# Minibinder substitutions against a bacterial thioredoxin-dependent peroxiredoxin

Target sequence: MTLAESLQPGMPAPDFTLPDDTGTDVTLSSLRGRKVILYFYPKDNTSGCTLEAQNFRDRLADFEKLGYAIYGLSRDGVKTHCNFRAKHGLTFPLLSDREETVVKLYDVLKEKTMYGKKCFGIERSTFVIDENGILTHVLRKVNAKTHVDELYALLAG

Starting binder sequence: MDFTAGLSPVYRRSLRRAQRRFRKLSRSEKIRARRALLRYAKVNSGEMKEWFLGFAAFLKGELQ

Predicted structure:
Amino acid sequence: MTLAESLQPGMPAPDFTLPDDTGTDVTLSSLRGRKVILYFYPKDNTSGCTLEAQNFRDRLADFEKLGYAIYGLSRDGVKTHCNFRAKHGLTFPLLSDREETVVKLYDVLKEKTMYGKKCFGIERSTFVIDENGILTHVLRKVNAKTHVDELYALLAG
Amino acid sequence: MDFTAGLSPVYRRSLRRAQRRFRKLSRSEKIRARRALLRYAKVNSGEMKEWFLGFAAFLKGELQ
Repeated sequence: MTLAESLQPGMPAPDFTLPDDTGTDVTLSSLRGRKVILYFYPKDNTSGCTLEAQNFRDRLADFEKLGYAIYGLSRDGVKTHCNFRAKHGLTFPLLSDREETVVKLYDVLKEKTMYGKKCFGIERSTFVIDENGILTHVLRKVNAKTHVDELYALLAG
Repeated sequence: MDFTAGLSPVYRRSLRRAQRRFRKLSRSEKIRARRALLRYAKVNSGEMKEWFLGFAAFLKGELQ
């Protein structure tokens, strides 16, 4: 079942405006003309999220050759993103969703139980968007270790 | 009813494809999908908003 209450390939990617790691606002609809990989991850400076970011960094030239720009997105603040980028030499923007507006809009904020109590965390997901702002892939529950190589193989063809 | 009127060719084609792909949803799936589409429309403007509203209207018609 590929619907029904969540984003599907073929739909426009819902628009938003968020600050990046420099504090500059990025509006998704302003990126028309360029393919976009928008990936959601739980939290800066954790092992899985660091690995995923490093793998995107190491493959950045490969994705750019296919015409993709890469944007990472989490609930961390602008300064936290700035430090995370600098610490790991990341060369793509990180978007700050402190208000949880976009993570809710894209249905990636999920309830989980931690130490016997309920909390909400980001389900690691990647949305692939074409030059017209239309979703071509919606990849949910991806594995931090293998996702970037699998994504590249999927998009390369 | 033509819910694609006023869309650019690219968005018209994508909406027509979505209409064909999702016609077979159950009644309950169509209701939930329509609710989501209206939520997406609220945060968008212009042609993107028209796309989501058009698909929501299509599903409403299918629920008759």

All structures and binding outcomes here are computed predictions, not measurements.

Trial 1. Computed p.Tyr11Gln + p.Val43Arg + p.Trp51Leu against the starting design, the first parent, the outcome is negative for binding. In helix 1, Gln11 loses the tyrosine's packing on target Pro12 and Ile134 and its hydrogen bond to the Asn132 backbone. In helix 3, Leu51 keeps target Pro12 but loses Met11. The pose shifts, and the lost aromatic surface probably outweighs Arg43's new bond to the target's Lys104 backbone.

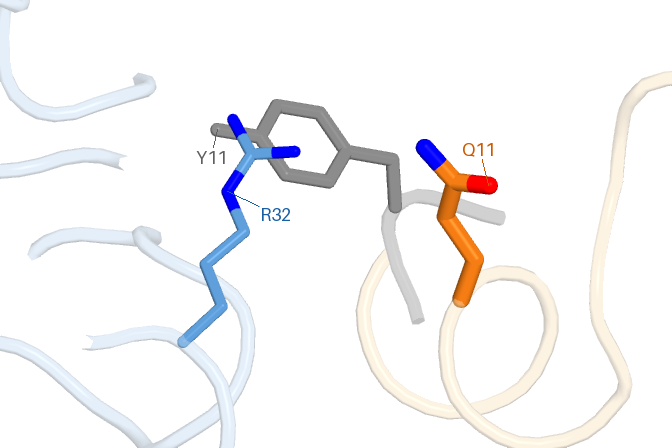
p.Tyr11Gln near target Arg32, with the old binder laid onto the new pose, the old side chain gray, the new one orange and the target blue. These views use one predicted model apiece and draw its polar contacts as dashes; some don't hold up in repeat predictions, and the text doesn't count them.

Trial 2. Think of p.Ala18Met + p.Asn44Asp + p.Phe52Tyr as a predicted upgrade to binding. Tyr52 keeps its ring on target Pro12 and adds a hydrogen bond to that residue's backbone, plausibly through the new hydroxyl. Met18 reaches target Gln8 and Met11, while loop residue Asp44 packs less but keeps the bond to the target's Asp15 backbone. Their shares of the gain are unresolved, and all three enter the parent.

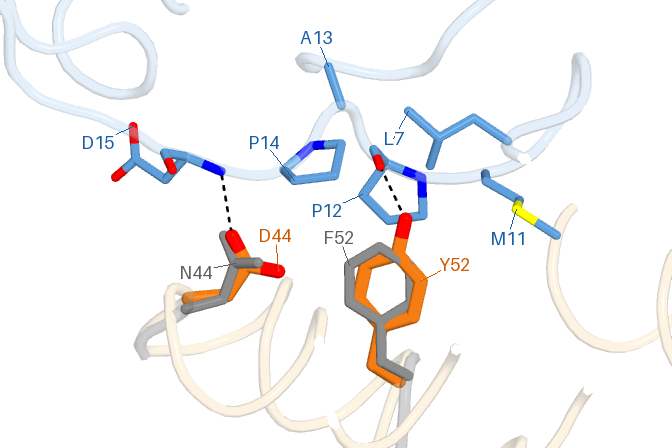
p.Phe52Tyr and p.Asn44Asp beside target Pro12, Pro14 and Asp15.

Trial 3. Against the target, the p.Leu25Arg + p.Asp44Leu + p.Tyr52His variant is predicted to perform far worse than the parent. No reliable pose emerges, so the cause is uncertain. Leucine's side chain cannot hydrogen-bond to the target's Asp15 backbone, and histidine may be too short to replace tyrosine at target Pro12.

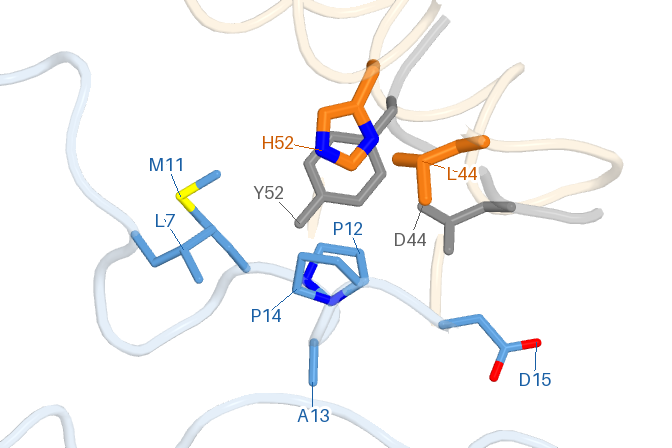
p.Tyr52His and p.Asp44Leu with target Pro12, Pro14 and Asp15.

Trial 4. For p.Phe22Val + p.Tyr40Phe + p.Trp51Phe, the computed outcome is negative for binding relative to the parent. Both new phenylalanines preserve the old packing, but Phe40, in helix 2, lacks the hydroxyl that bonded to target Asp107. Val22 no longer reaches target Ala4 or Gln8, and binder Arg39 loses its salt bridge to Asp107. Any of these losses could contribute.

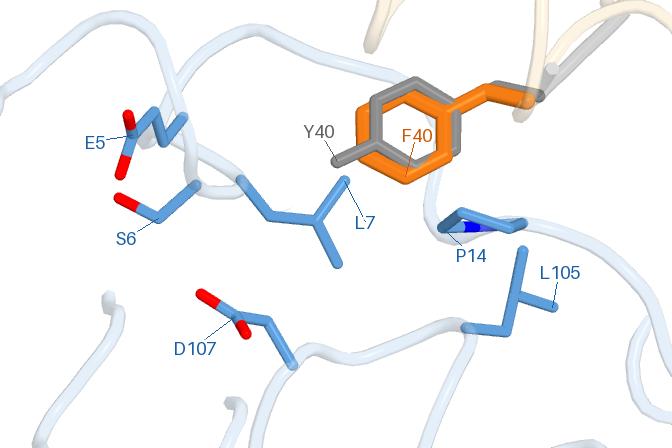
p.Tyr40Phe among target Leu7, Pro14, Leu105 and Asp107.

Trial 5. Think of p.Arg21Leu + p.Glu29Asp + p.Ala36Glu as a predicted downgrade to binding. Leu21 trades a hydrogen bond to target Gln8 for packing on Met1, and Asp29 moves from target Ala4 to Thr2. Glu36 touches target Ser6 but brings negative charge near Glu5. The new contacts at the target's N-terminus seem poor compensation.

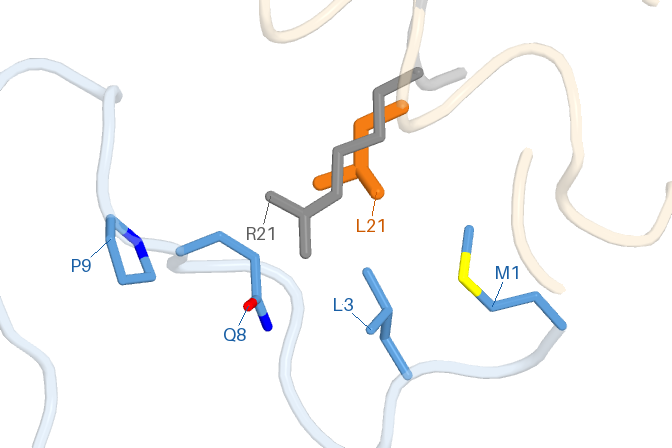
p.Arg21Leu near target Met1 and Gln8.

Trial 6. The p.Ala33Asn + p.Tyr40Phe + p.Val43Ile variant is predicted to bind far worse than the parent. Ile43 still rests on target Leu105, and Phe40 again lacks the bond to target Asp107. Asn33 loses alanine's fit against target Ala4, and binder Arg32 loses its salt bridge to target Glu5. A larger polar residue at 33 may disturb this end of helix 2.

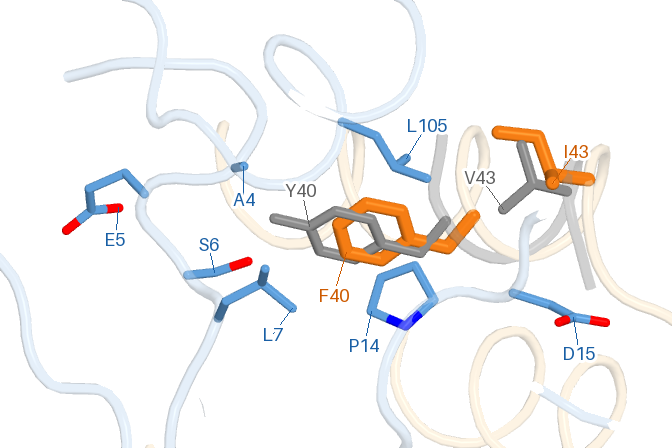
p.Tyr40Phe and p.Val43Ile beside target Leu7, Pro14 and Leu105.

Trial 7. Computed against the parent, p.Tyr11Trp + p.Arg21Lys + p.Arg39Tyr is strongly negative for binding. Trp11 keeps tyrosine's contacts and also reaches target Arg32. The visible losses are polar: Lys21 only grazes target Gln8, Tyr39 cannot form the salt bridge to target Asp107, and binder Tyr40 lets go of Asp107 too. Tryptophan's own effect remains unclear.

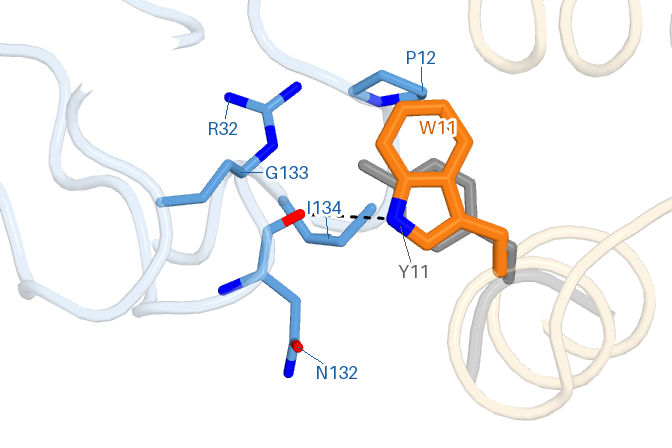
p.Tyr11Trp with target Pro12, Arg32, Asn132 and Ile134.

Trial 8. Think of p.Tyr40Ile + p.Val43Trp + p.Tyr52Gly as an expected step down in binding. Ile40 keeps target Pro14 and Leu105 but loses Leu7 and Asp107. Gly52 gives up target Pro12 and may also loosen helix 3. Trp43 extends to target Thr101, apparently too little to replace two tyrosines.

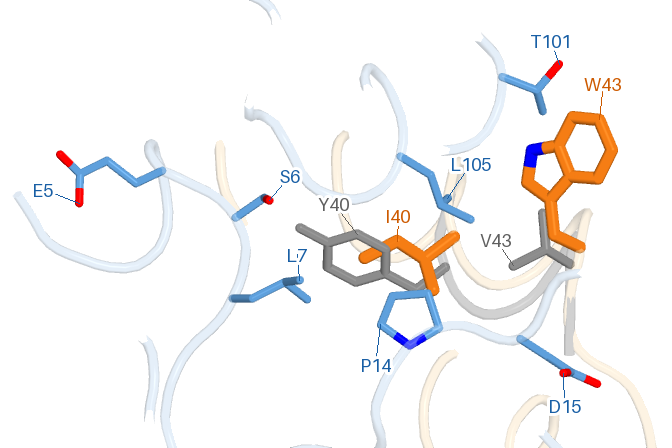
p.Tyr40Ile and p.Val43Trp near target Pro14, Thr101 and Leu105.

Trial 9. Against the target, the p.Arg21Ile + p.Phe22Val + p.Trp51Arg variant does far worse than the parent in prediction. It has no dependable pose from which to read contacts. Arginine is probably a poor replacement for a ring lying on nonpolar target Met11 and Pro12, and the other substitutions remove the side chains that held target Gln8.

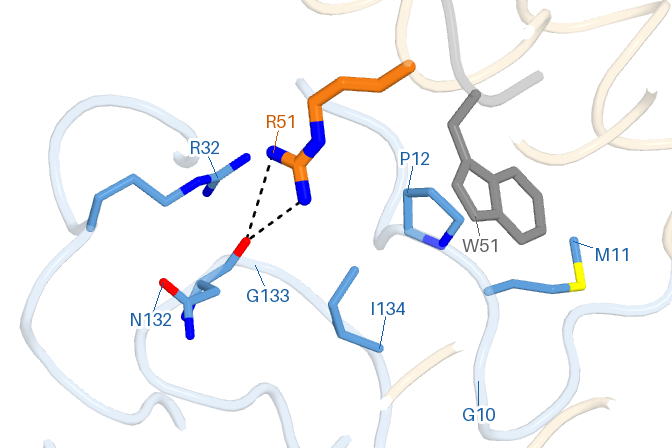
p.Trp51Arg with target Met11, Pro12 and Arg32.

Trial 10. For p.Met18Ile + p.Tyr40Arg + p.Val43Glu, the computed outcome is strongly negative for binding. The binder's placement is again uncertain. In the parent, positions 40 and 43 cover the hydrophobic patch of target Leu7, Pro14 and Leu105, where burying charged groups would likely be costly.

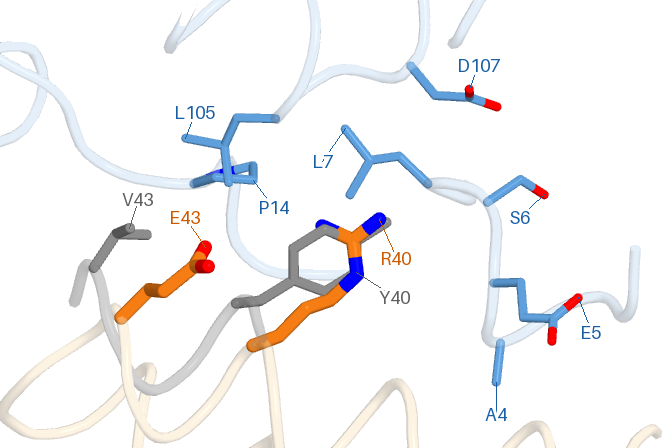
p.Tyr40Arg and p.Val43Glu with target Leu7, Pro14 and Leu105.

Trial 11. Think of p.Arg21Lys + p.Val43Ile + p.Asp44Glu as a large predicted downgrade to binding, conservative though each substitution is. Ile43 keeps target Leu105, and Glu44 keeps the bond to the target's Asp15 backbone. However, Lys21 loses the bond to target Gln8, and binder Arg39 and Tyr40 both release target Asp107. These losses resemble those of trial 7 but may not explain the whole drop.

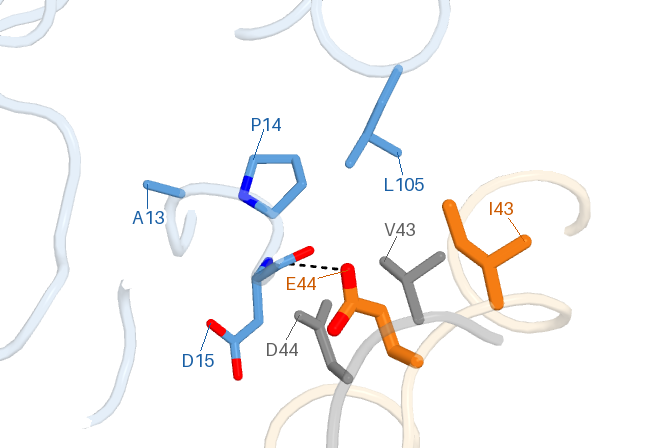
p.Asp44Glu and p.Val43Ile beside target Asp15 and Leu105.

Trial 12. The p.Phe3Tyr + p.Gly54Asn + p.Phe55Leu variant is predicted to bind better than the parent, and replaces it. None of these positions steadily touches the target, before or after. Binder Leu25 settles onto target Ala4, while Met18 leaves target Gln8 and Met11 and the Arg39 salt bridge disappears. The contacts do not explain the gain, though replacing a glycine could steady helix 3.

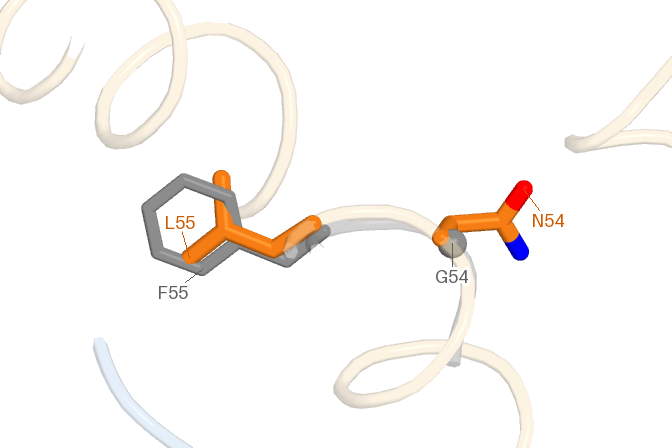
p.Phe55Leu and p.Gly54Asn, with no target residue close enough to draw.

Trial 13. Computed against the parent, p.Met18Ala + p.Leu37Met + p.Met48Ala is positive for binding, and all three are carried forward. Flexible Met37 packs against target Met11, which leucine only brushed, and binder Tyr40 joins it there. Ala48 keeps target Pro12 while withdrawing from charged Asp15 and Arg32. Position 18 reverts to alanine and loses target Gly10, to whose backbone binder Ser14 now bonds. Trimming bulk may let the helices seat more closely around target Met11.

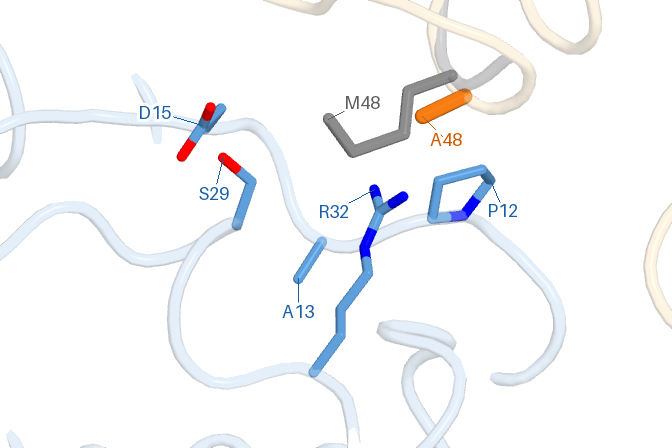
p.Met48Ala near target Pro12, Asp15 and Arg32.

Trial 14. Think of p.Arg32Asn + p.Val43Lys + p.Tyr52Gly as a large downgrade to predicted binding. Neutral Asn32 loses the salt bridge to target Glu5, Lys43 leaves target Pro14 and hardly meets Leu105, and Gly52 abandons target Met11 and Pro12. The pose shifts, probably because several separate anchors weaken at once.

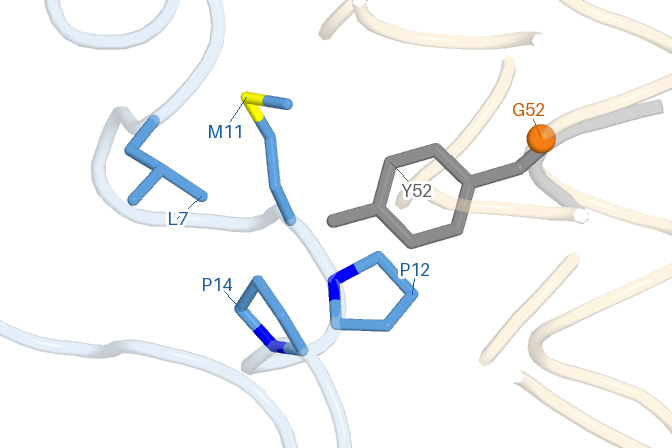
p.Tyr52Gly beside target Met11 and Pro12.

Trial 15. Against the target, the p.Leu25Val + p.Glu29Gly + p.Val43Arg variant is expected to perform worse than the parent. Val25 slips from target Ala4 to Leu3, and both Gly29 and the unchanged binder Ala33 lose Ala4 too. Arg43 keeps target Leu105 but not Pro14. Packing thins at both ends of helix 2, a plausible cause.

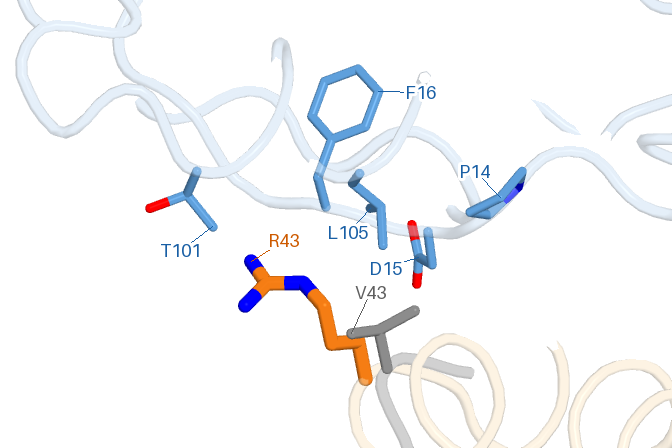
p.Val43Arg near target Pro14 and Leu105.

Trial 16. For p.Ala5Arg + p.Val43Phe + p.Asp44Ser, the computed outcome is negative for binding. Arg5, like the alanine, makes no lasting target contact. Ser44 loses the hydrogen bond to the target's Asp15 backbone, and although the Phe43 backbone picks one up there, its ring misses valine's contact with target Pro14. The original pair seems to fit better.

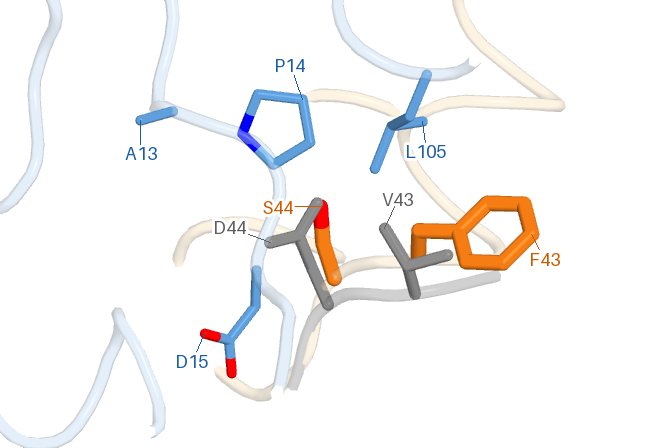
p.Val43Phe and p.Asp44Ser with target Pro14, Asp15 and Leu105.

Trial 17. Think of p.Tyr11Arg + p.Arg32Asn + p.Ala48Ile as a steep predicted downgrade to binding. Arg11 keeps the bond to the target's Asn132 backbone but loses Pro12 and sits near target Arg32, where like charges probably repel. Binder Asn32 again forfeits the salt bridge to target Glu5, and the packing around target Ala4 falls away. Ile48 reaches only target Pro12, as alanine did.

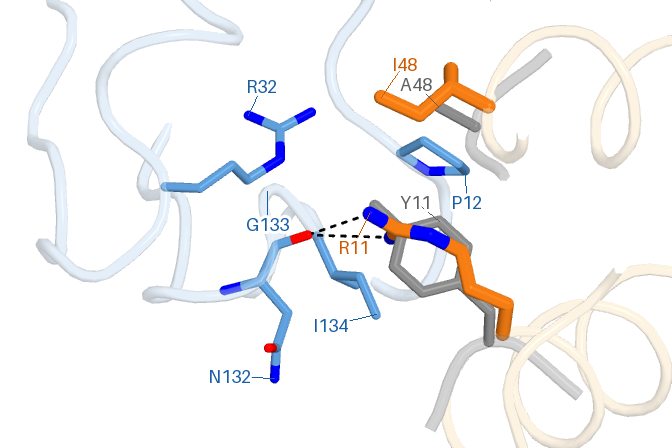
p.Tyr11Arg and p.Ala48Ile beside target Pro12, Arg32 and Asn132.

Trial 18. The p.Val43Phe + p.Ala48Ile + p.Tyr52Phe variant is predicted to bind worse than the parent. Phe43 again misses target Pro14, and Ile48 adds bulk without a new partner. Phe52 stays on target Pro12 but loses the backbone bond and the contact with Met11. This agrees with trial 2 on the hydroxyl's value, though neither trial isolates it.

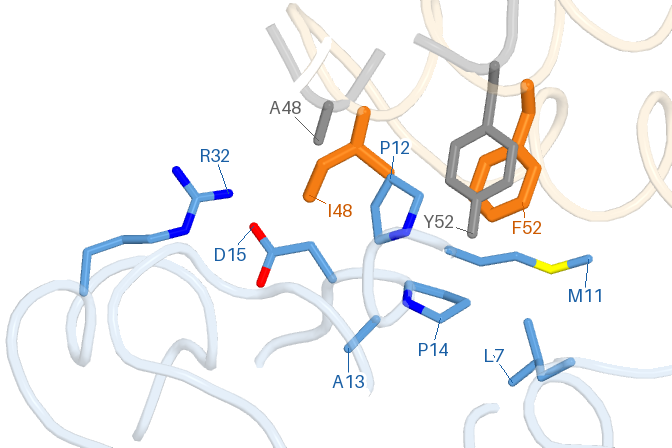
p.Tyr52Phe and p.Ala48Ile near target Met11 and Pro12.

The best design is that of trial 13, which has a confidently modelled interface and is predicted to bind far better than the start. It carries p.Phe3Tyr + p.Leu37Met + p.Asn44Asp + p.Met48Ala + p.Phe52Tyr + p.Gly54Asn + p.Phe55Leu.

Final binder sequence: MDYTAGLSPVYRRSLRRAQRRFRKLSRSEKIRARRAMLRYAKVDSGEAKEWYLNLAAFLKGELQ

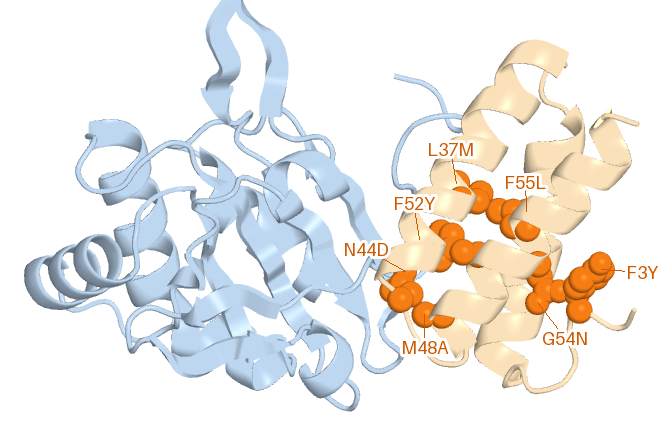
The final complex, with the target pale blue, the binder pale orange and side chains that differ from the start as orange spheres.

The predictions favor a binder that covers the target's nonpolar loop residues and hydrogen-bonds to the exposed backbone beside them. Around target Met11 and Pro12, that means aromatic Tyr11, Trp51 and Tyr52, flexible Met37 and a small Ala48. The target's Leu7, Pro14 and Leu105 suit a ring at binder position 40, preferably tyrosine, and a compact valine at 43. Binder Tyr11, Ser14, Asp44 and Tyr52 supply the bonds to the backbone of target Asn132, Gly10, Asp15 and Pro12, respectively. Near the target's N-terminus, the models favor binder Leu25, Glu29 and Ala33 against Ala4, with a positive Arg32 facing Glu5.

The predictions disfavor charge on the hydrophobic patches, positive charge near target Arg32, loss of the interface rings, and larger side chains at binder positions 33, 43 and 48. Bonds to target Gln8 and Asp107 appear dispensable, since the best design lacks them. Because every trial combines substitutions, these preferences for individual positions remain inferences.